A phenylalanine on a helix, lying beside the open edge of a β-sheet, marked the centre of the site on this target, a thioesterase domain-containing protein. Nothing here was measured in an experiment: the structures and the effects on binding were all computed.

Target sequence: MSNEEHYRKLERMYASAPCNKYYAPTLQVGDGHAELIIPIRSDFFHSAGAVHGTVYFKALDDAAFFAVSSLVDDVFVLTVSFNIYLTRPISEGKMKSIGRVVHRSQRVFVAESEVVDSKGREIARGSGTFIRSTIPLSPEVNYNSIQ

Starting minibinder, 71 residues: HVPVEVREVPATPEERDPDAPLAELSVTRLPDGRVRMVGRQKSPGRAYYVDAIMEPHQLHEAEVQWWDAAH

Folding the sequences together gives this model.
Amino acid sequence: MSNEEHYRKLERMYASAPCNKYYAPTLQVGDGHAELIIPIRSDFFHSAGAVHGTVYFKALDDAAFFAVSSLVDDVFVLTVSFNIYLTRPISEGKMKSIGRVVHRSQRVFVAESEVVDSKGREIARGSGTFIRSTIPLSPEVNYNSIQ
Amino acid sequence: HVPVEVREVPATPEERDPDAPLAELSVTRLPDGRVRMVGRQKSPGRAYYVDAIMEPHQLHEAEVQWWDAAH
């Protein structure tokens, strides 16, 4: 399987995840990186009228996770630790989360992510550690070729 | 529901800086498979703090509860 096929299968798997019916994200995976876009909707708001922190965490974690997943073509990866900072509120436009692998060892991947608003300003960032799991990537989880 | 104890504490001097991050959250998987969630969310003059251990499936609801405490 080519790396390009792997990236497209990861994107299809992500799109099929039940929670993503709600968030409606788009994902682009490449070699050691990923880009995730979540359009802002008012049902993401906390009572003060800006996007709830759970959406930031999802955007940061998923981009970093799929950056690592681009380098692991046989099993899911597993997040060991993830740390985030929220730096700016957002209430319109879209979140663009950019994840990249910054280090890998025999067993551990380190990845970072950054979320920007539609004007390119940083609104959050994160970093974490990831390992291989024992759960295979398979058609059963929609890790699929195009029909 | 997971009861998460969210504590209201005085802001640190660093947190009173208007350019300081709005919030910081750390999630770590423990050797036994549980997760530890440590977070601080700043507000004028104070912060909302959590340090809790839970099962992985409880994390989302605990995060929501903590984020909501400041709003």

The binder's second strand paired with the sheet edge through backbone hydrogen bonds to the target's Val80, Phe82, Ile84 and Leu86, placing its own Leu25 and Val27 against that phenylalanine, Phe57. Alongside, the binder's helix crossed the target's Thr54, Gly53 and His52, and its tail reached the target's His46 and Ser47. Each round made substitutions in the parent, the best binder up to that point.

Round 1 changed alanine 23 to tyrosine and arginine 29 to methionine, and predicted affinity fell sharply. In the parent, Ala23 paired with and rested on the target's Leu86, while Arg29 paired with the target's Val80 and lay against its Leu78. The variant could not be placed reliably. A bulky ring may have crowded one end of the strand, but either substitution could have been responsible.

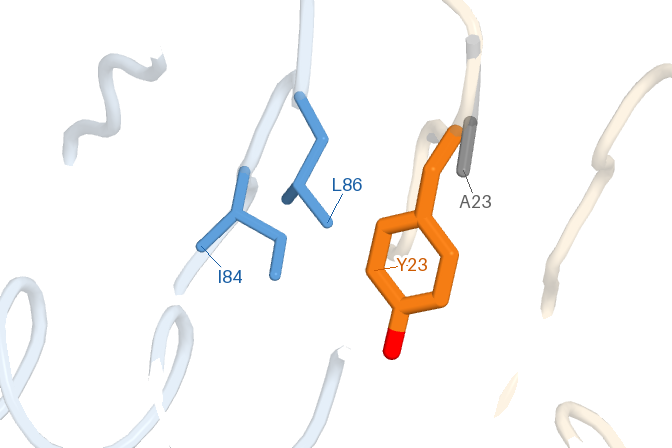
Alanine 23 to tyrosine near the target's Ile84 and Leu86, with the old side chain gray, the new one orange and target residues blue. These views use one predicted model apiece and draw its polar contacts as dashes; the discussion ignores those that don't recur across predictions.

In round 2, proline 21 to alanine with histidine 60 to glycine was predicted to weaken binding greatly. Pro21 had leaned on the target's Tyr85, and His60 on the target's Thr54. No trustworthy complex emerged. Both substitutions removed contact surface and allowed more backbone freedom, which may have loosened the strand's entrance and the helix.

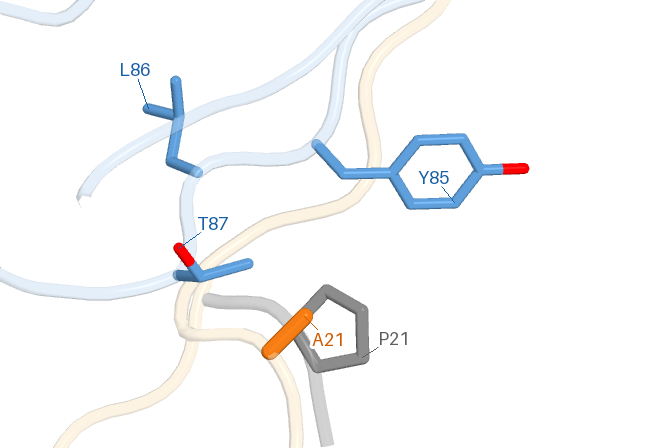
Proline 21 to alanine beside the target's Tyr85, Leu86 and Thr87.

Round 3 took aspartate 68 to phenylalanine and histidine 71 to phenylalanine, a pair expected to hurt badly. Asp68 had hydrogen-bonded to the target's His52, and His71 had touched the target's His46 while its backbone bonded to the adjacent Ser47. The new binding mode was uncertain, though two large nonpolar rings plausibly suited these polar loops poorly.

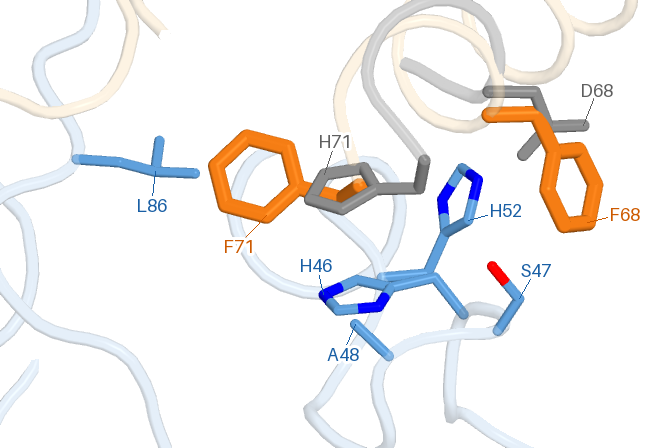
Aspartate 68 to phenylalanine and histidine 71 to phenylalanine, laid onto the parent's pose near the target's His46, Ser47 and His52.

Round 4, valine 27 to histidine with valine 64 to glutamine, left predicted affinity about level. His27 kept the strand pairing but exchanged valine's contact with the target's Phe57 for packing on its Phe82 and a hydrogen bond to its Asp61. Gln64 settled on the target's Thr54, which valine had only grazed. Finding a polar partner may have let histidine offset the lost hydrophobic contact. The parent was retained.

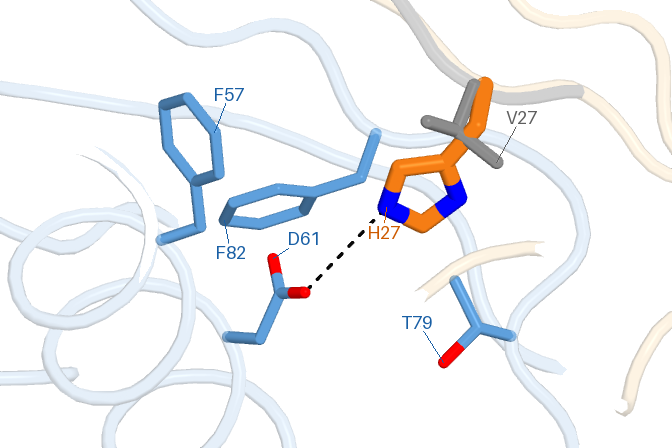
Valine 27 to histidine among the target's Phe57, Asp61, Thr79 and Phe82.

Glutamate 24 to glutamine and leucine 25 to histidine, in round 5, were predicted to impair binding severely. Glu24 had packed against and hydrogen-bonded to the target's Tyr85, and Leu25 had sat against the target's Phe57 and Ile84. The variant had no dependable placement. A polar ring in that greasy spot seemed the likelier cause, although it was not tested alone.

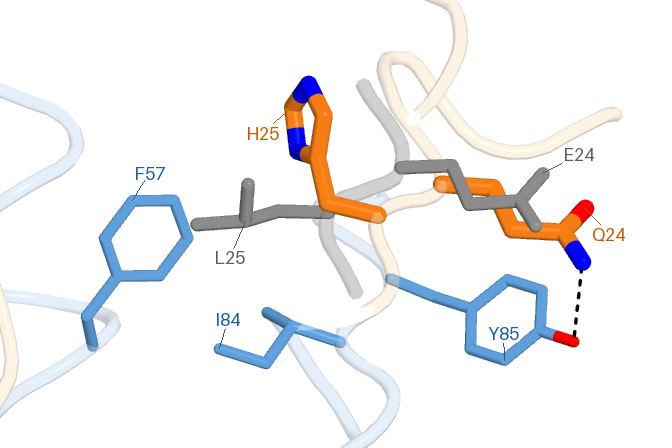
Glutamate 24 to glutamine and leucine 25 to histidine by the target's Phe57, Ile84 and Tyr85.

Round 6 combined glutamate 24 to phenylalanine with histidine 60 to phenylalanine, and predicted affinity dropped steeply. Phenylalanine could not reproduce glutamate's hydrogen bond to the target's Tyr85, and it offered no polar group to the target's Thr54. Either mismatch might have mattered, but the complex was too uncertain for new contacts to be read.

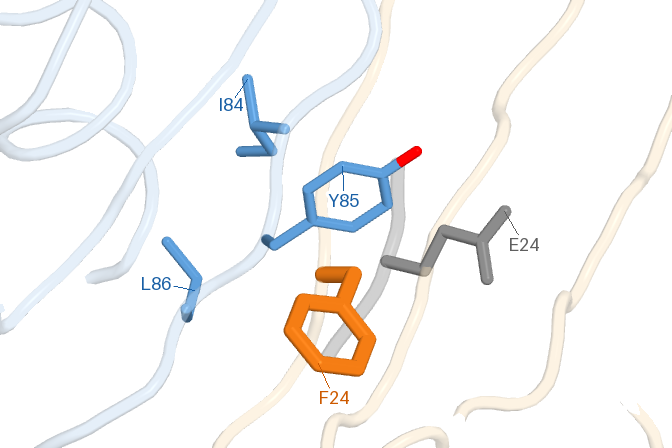
Glutamate 24 to phenylalanine near the target's Ile84, Tyr85 and Leu86.

In round 7, glutamate 63 to methionine with tryptophan 67 to phenylalanine was predicted to improve binding. Glu63 had lain against the target's Thr54 and Phe57, whereas Met63 packed on Phe57 alone. Phe67 kept tryptophan's contacts with the target's His52, Gly53 and Leu86 and added Thr54. Methionine probably avoided the cost of burying a charge against an aromatic ring, and the smaller ring at 67 may have seated more snugly. Their contributions could not be separated, and both passed into the new parent.

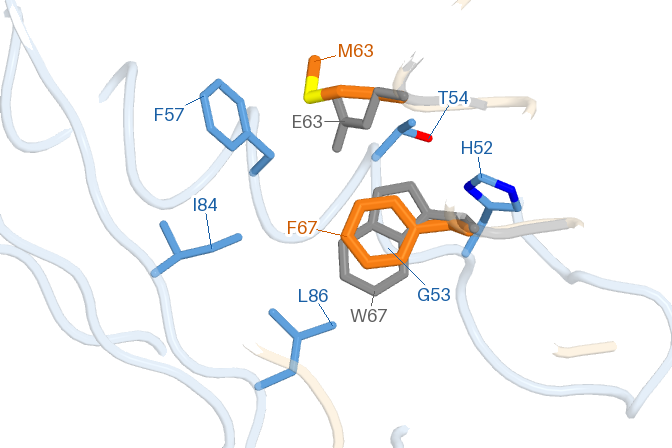
Glutamate 63 to methionine and tryptophan 67 to phenylalanine against the target's His52, Gly53, Thr54, Phe57 and Leu86.

Round 8 changed phenylalanine 67 to leucine and histidine 71 to glutamine, and predicted affinity fell. Leu67 still covered the target's His52, Gly53 and Thr54 but no longer reached its Leu86. Gln71 gained a hydrogen bond to the target's His46 and lost the backbone bond to Ser47, while the binder's Leu22 slipped off the target's Pro89. Leucine may have been too short to span the patch.

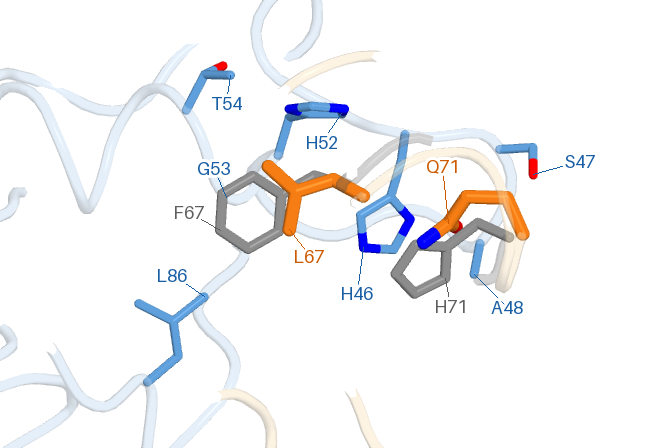
Phenylalanine 67 to leucine and histidine 71 to glutamine with the target's His46, Ser47, His52, Thr54 and Leu86.

Proline 21 to tyrosine and alanine 23 to isoleucine, in round 9, were expected to hurt. Ile23 preserved alanine's contacts, but Tyr21 left the target's Tyr85 for the stretch from Leu86 to Pro89. The binder's Leu22 shifted onto Tyr85, giving up its backbone bond to the target's Leu86 and its packing on Thr87 and Arg88. The larger side chains apparently displaced the start of the strand, and new contacts at the binder's tail did not compensate.

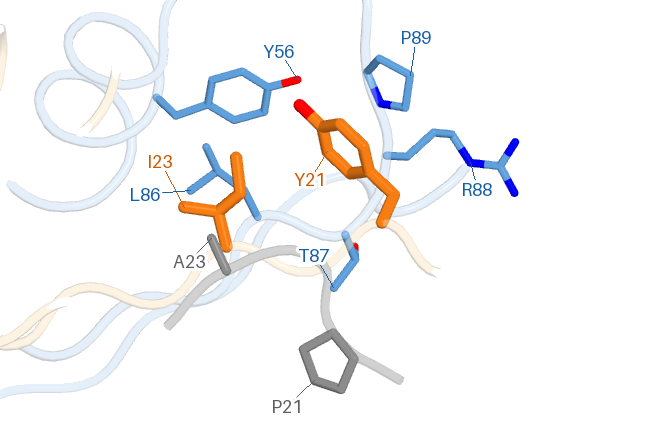
Proline 21 to tyrosine and alanine 23 to isoleucine near the target's Leu86 to Pro89, with the old binder laid onto the new pose.

Round 10 took threonine 28 to valine and histidine 71 to leucine, with little effect on predicted affinity. Position 28 merely brushed the target's Val80 and Ser81 either way. Leu71 stayed on the target's His46 without the backbone bond to Ser47, suggesting that this bond was dispensable. Neither substitution was kept.

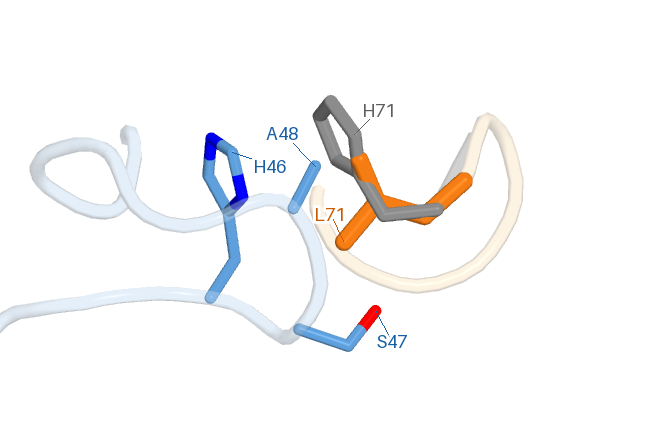
Histidine 71 to leucine beside the target's His46, Ser47 and Ala48.

In round 11, serine 26 to tyrosine and valine 64 to histidine left predicted binding essentially unchanged. Tyr26 traded serine's hydrogen bond to the target's Asn83 for packing on that residue and Ser81. His64 made fuller contact with the target's His52 and Thr54. The added surface brought no evident net benefit, and the parent stood.

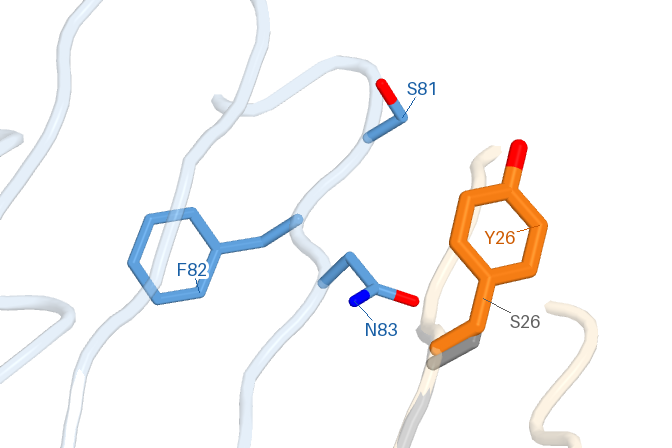
Serine 26 to tyrosine over the target's Ser81, Phe82 and Asn83.

Round 12, phenylalanine 67 to tyrosine with aspartate 68 to glycine, was predicted to weaken binding greatly. Tyr67 lost the target's Thr54 and picked up its His46, while Gly68 gave up aspartate's hydrogen bond to the target's His52. The hydroxyl may have repositioned the ring, or glycine may have destabilized the helix carrying it.

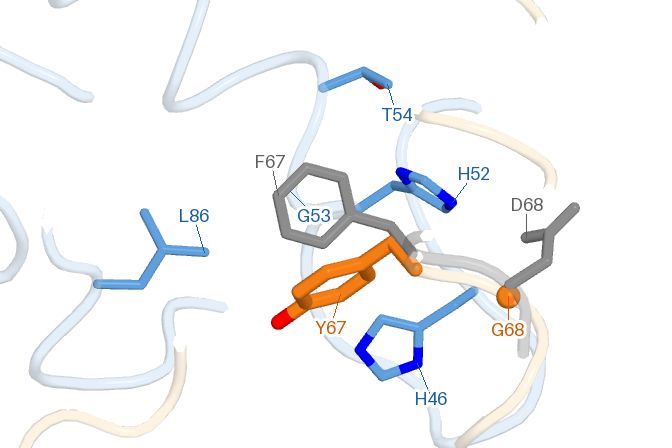
Phenylalanine 67 to tyrosine and aspartate 68 to glycine near the target's His46, His52, Thr54 and Leu86.

With leucine 25 to phenylalanine and threonine 28 to lysine in round 13, predicted affinity fell. Phe25 retained leucine's contacts with the target's Phe57 and Ile84, and Lys28 reached the target's Ser81. However, the binder's Val27 came off Phe57, and its Ser26 lost the hydrogen bond to the target's Asn83. The larger ring probably pushed its neighbours out of place.

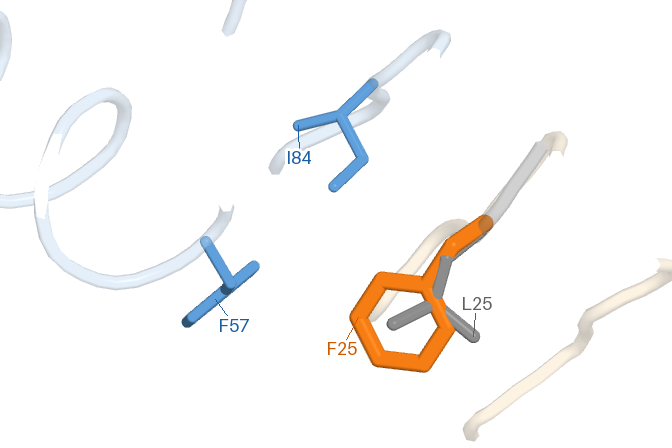
Leucine 25 to phenylalanine against the target's Phe57 and Ile84.

Round 14 changed glutamate 8 to alanine and proline 44 to aspartate, and predicted affinity held steady. One lay in the binder's first strand and the other in a loop, and neither touched the target consistently before or after, which fitted the result. The parent remained.

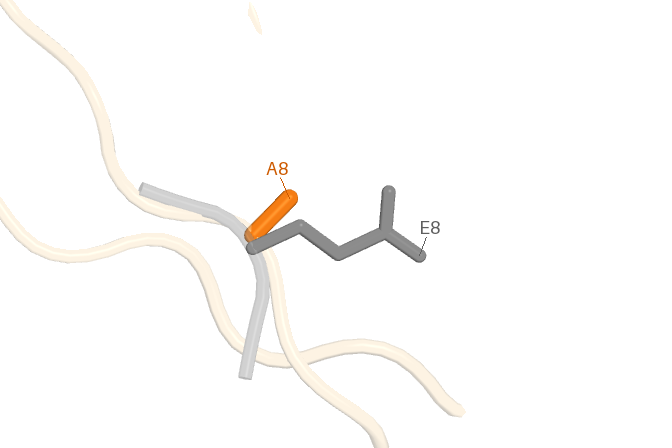
Glutamate 8 to alanine, with no target residue near enough to draw.

Leucine 22 to methionine and aspartate 68 to isoleucine, in round 15, made no clear difference to predicted binding and were not adopted. Met22 kept the backbone bond to the target's Leu86 and packed from there to Pro89. Ile68 lost the hydrogen bond to the target's His52, which the binder's Phe67 also left, while the binder's His60 gained a hydrogen bond to the target's Tyr23. Gains and losses may have cancelled. Losing aspartate's bond therefore seemed insufficient to explain round 12.

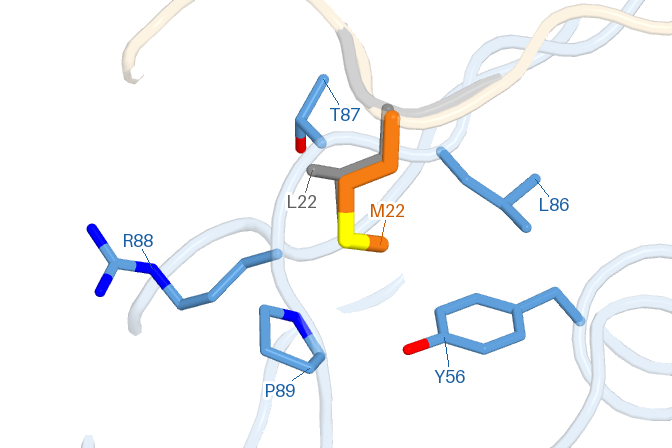
Leucine 22 to methionine near the target's Leu86, Thr87, Arg88 and Pro89.

Round 16 paired serine 26 to threonine with glutamate 55 to alanine, and predicted affinity rose. Thr26 kept the hydrogen bond to the target's Asn83, and the binder's Glu24 gained bonds to the target's Asn83 and Tyr85, although its Arg29 left the target's Leu78. Threonine's branched side chain favours β-strands and may have steadied this one. Position 55, in a binder loop, made no lasting target contact, so contacts could not explain any part it played. This variant became the parent.

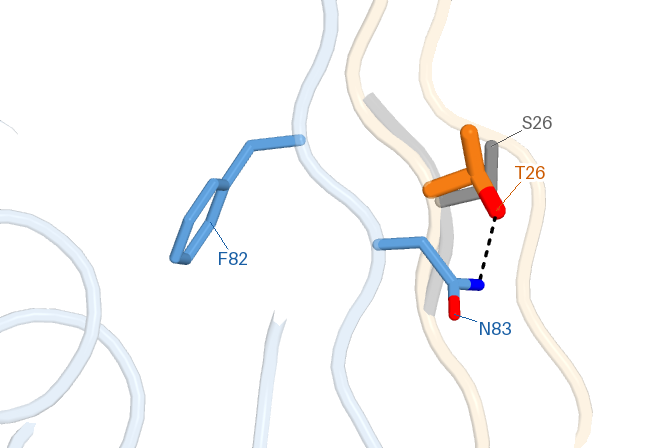
Serine 26 to threonine beside the target's Phe82 and Asn83.

In round 17, threonine 26 to serine with proline 44 to glycine left predicted affinity about the same, and the parent was kept. Ser26 still bonded to the target's Asn83 and position 44 stayed out of contact, but the binder's Glu24 lost its recently gained hydrogen bonds. Those bonds thus seemed to accompany threonine, yet their loss cost little, so the previous gain could not be credited to threonine alone.

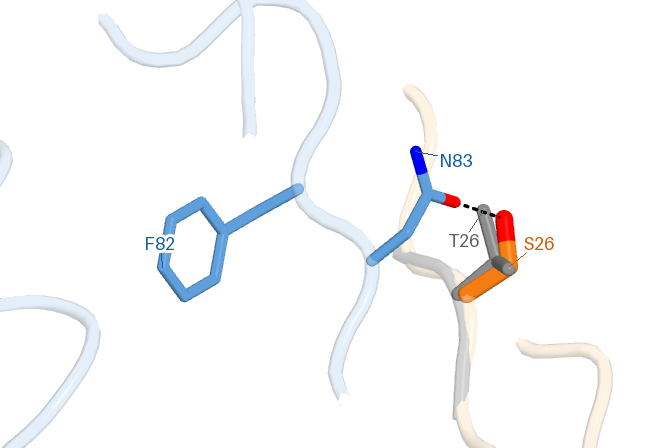
Threonine 26 to serine beside the target's Phe82 and Asn83.

The best design came from round 16 and was predicted to bind far better than the start, with a confidently modelled interface. It carried serine 26 to threonine, glutamate 55 to alanine, glutamate 63 to methionine and tryptophan 67 to phenylalanine.

Final sequence: HVPVEVREVPATPEERDPDAPLAELTVTRLPDGRVRMVGRQKSPGRAYYVDAIMAPHQLHEAMVQWFDAAH

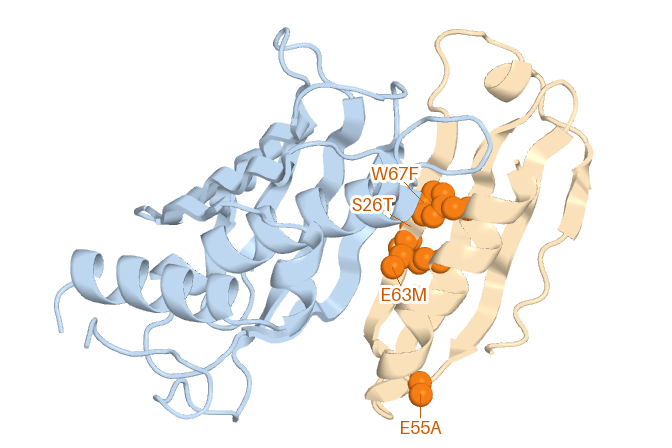
The final complex, with the target pale blue, the binder pale orange and side chains that differ from the start as orange spheres.

The predictions favoured a binder strand, residues 22 to 29, paired with the target's edge from Val80 to Leu86, and a hydrophobic cluster of the binder's Leu25, Val27 and Met63 around the target's Phe57. They favoured phenylalanine at binder position 67, bridging the target's Thr54 and Leu86. The best binder also kept proline at 21, a small residue at 23, and hydrogen-bonding side chains at 24 and 26 facing the target's Tyr85 and Asn83. Binder positions 22, 26, 28, 64 and 71 tolerated some variety, and 27 accepted a histidine that found a polar partner.

Because substitutions came in pairs, the warnings remained inferences. The predictions argued against bulk at binder positions 21 and 23, histidine or phenylalanine at 25, leucine or tyrosine at 67, and glycine or phenylalanine at helix positions 60 and 68.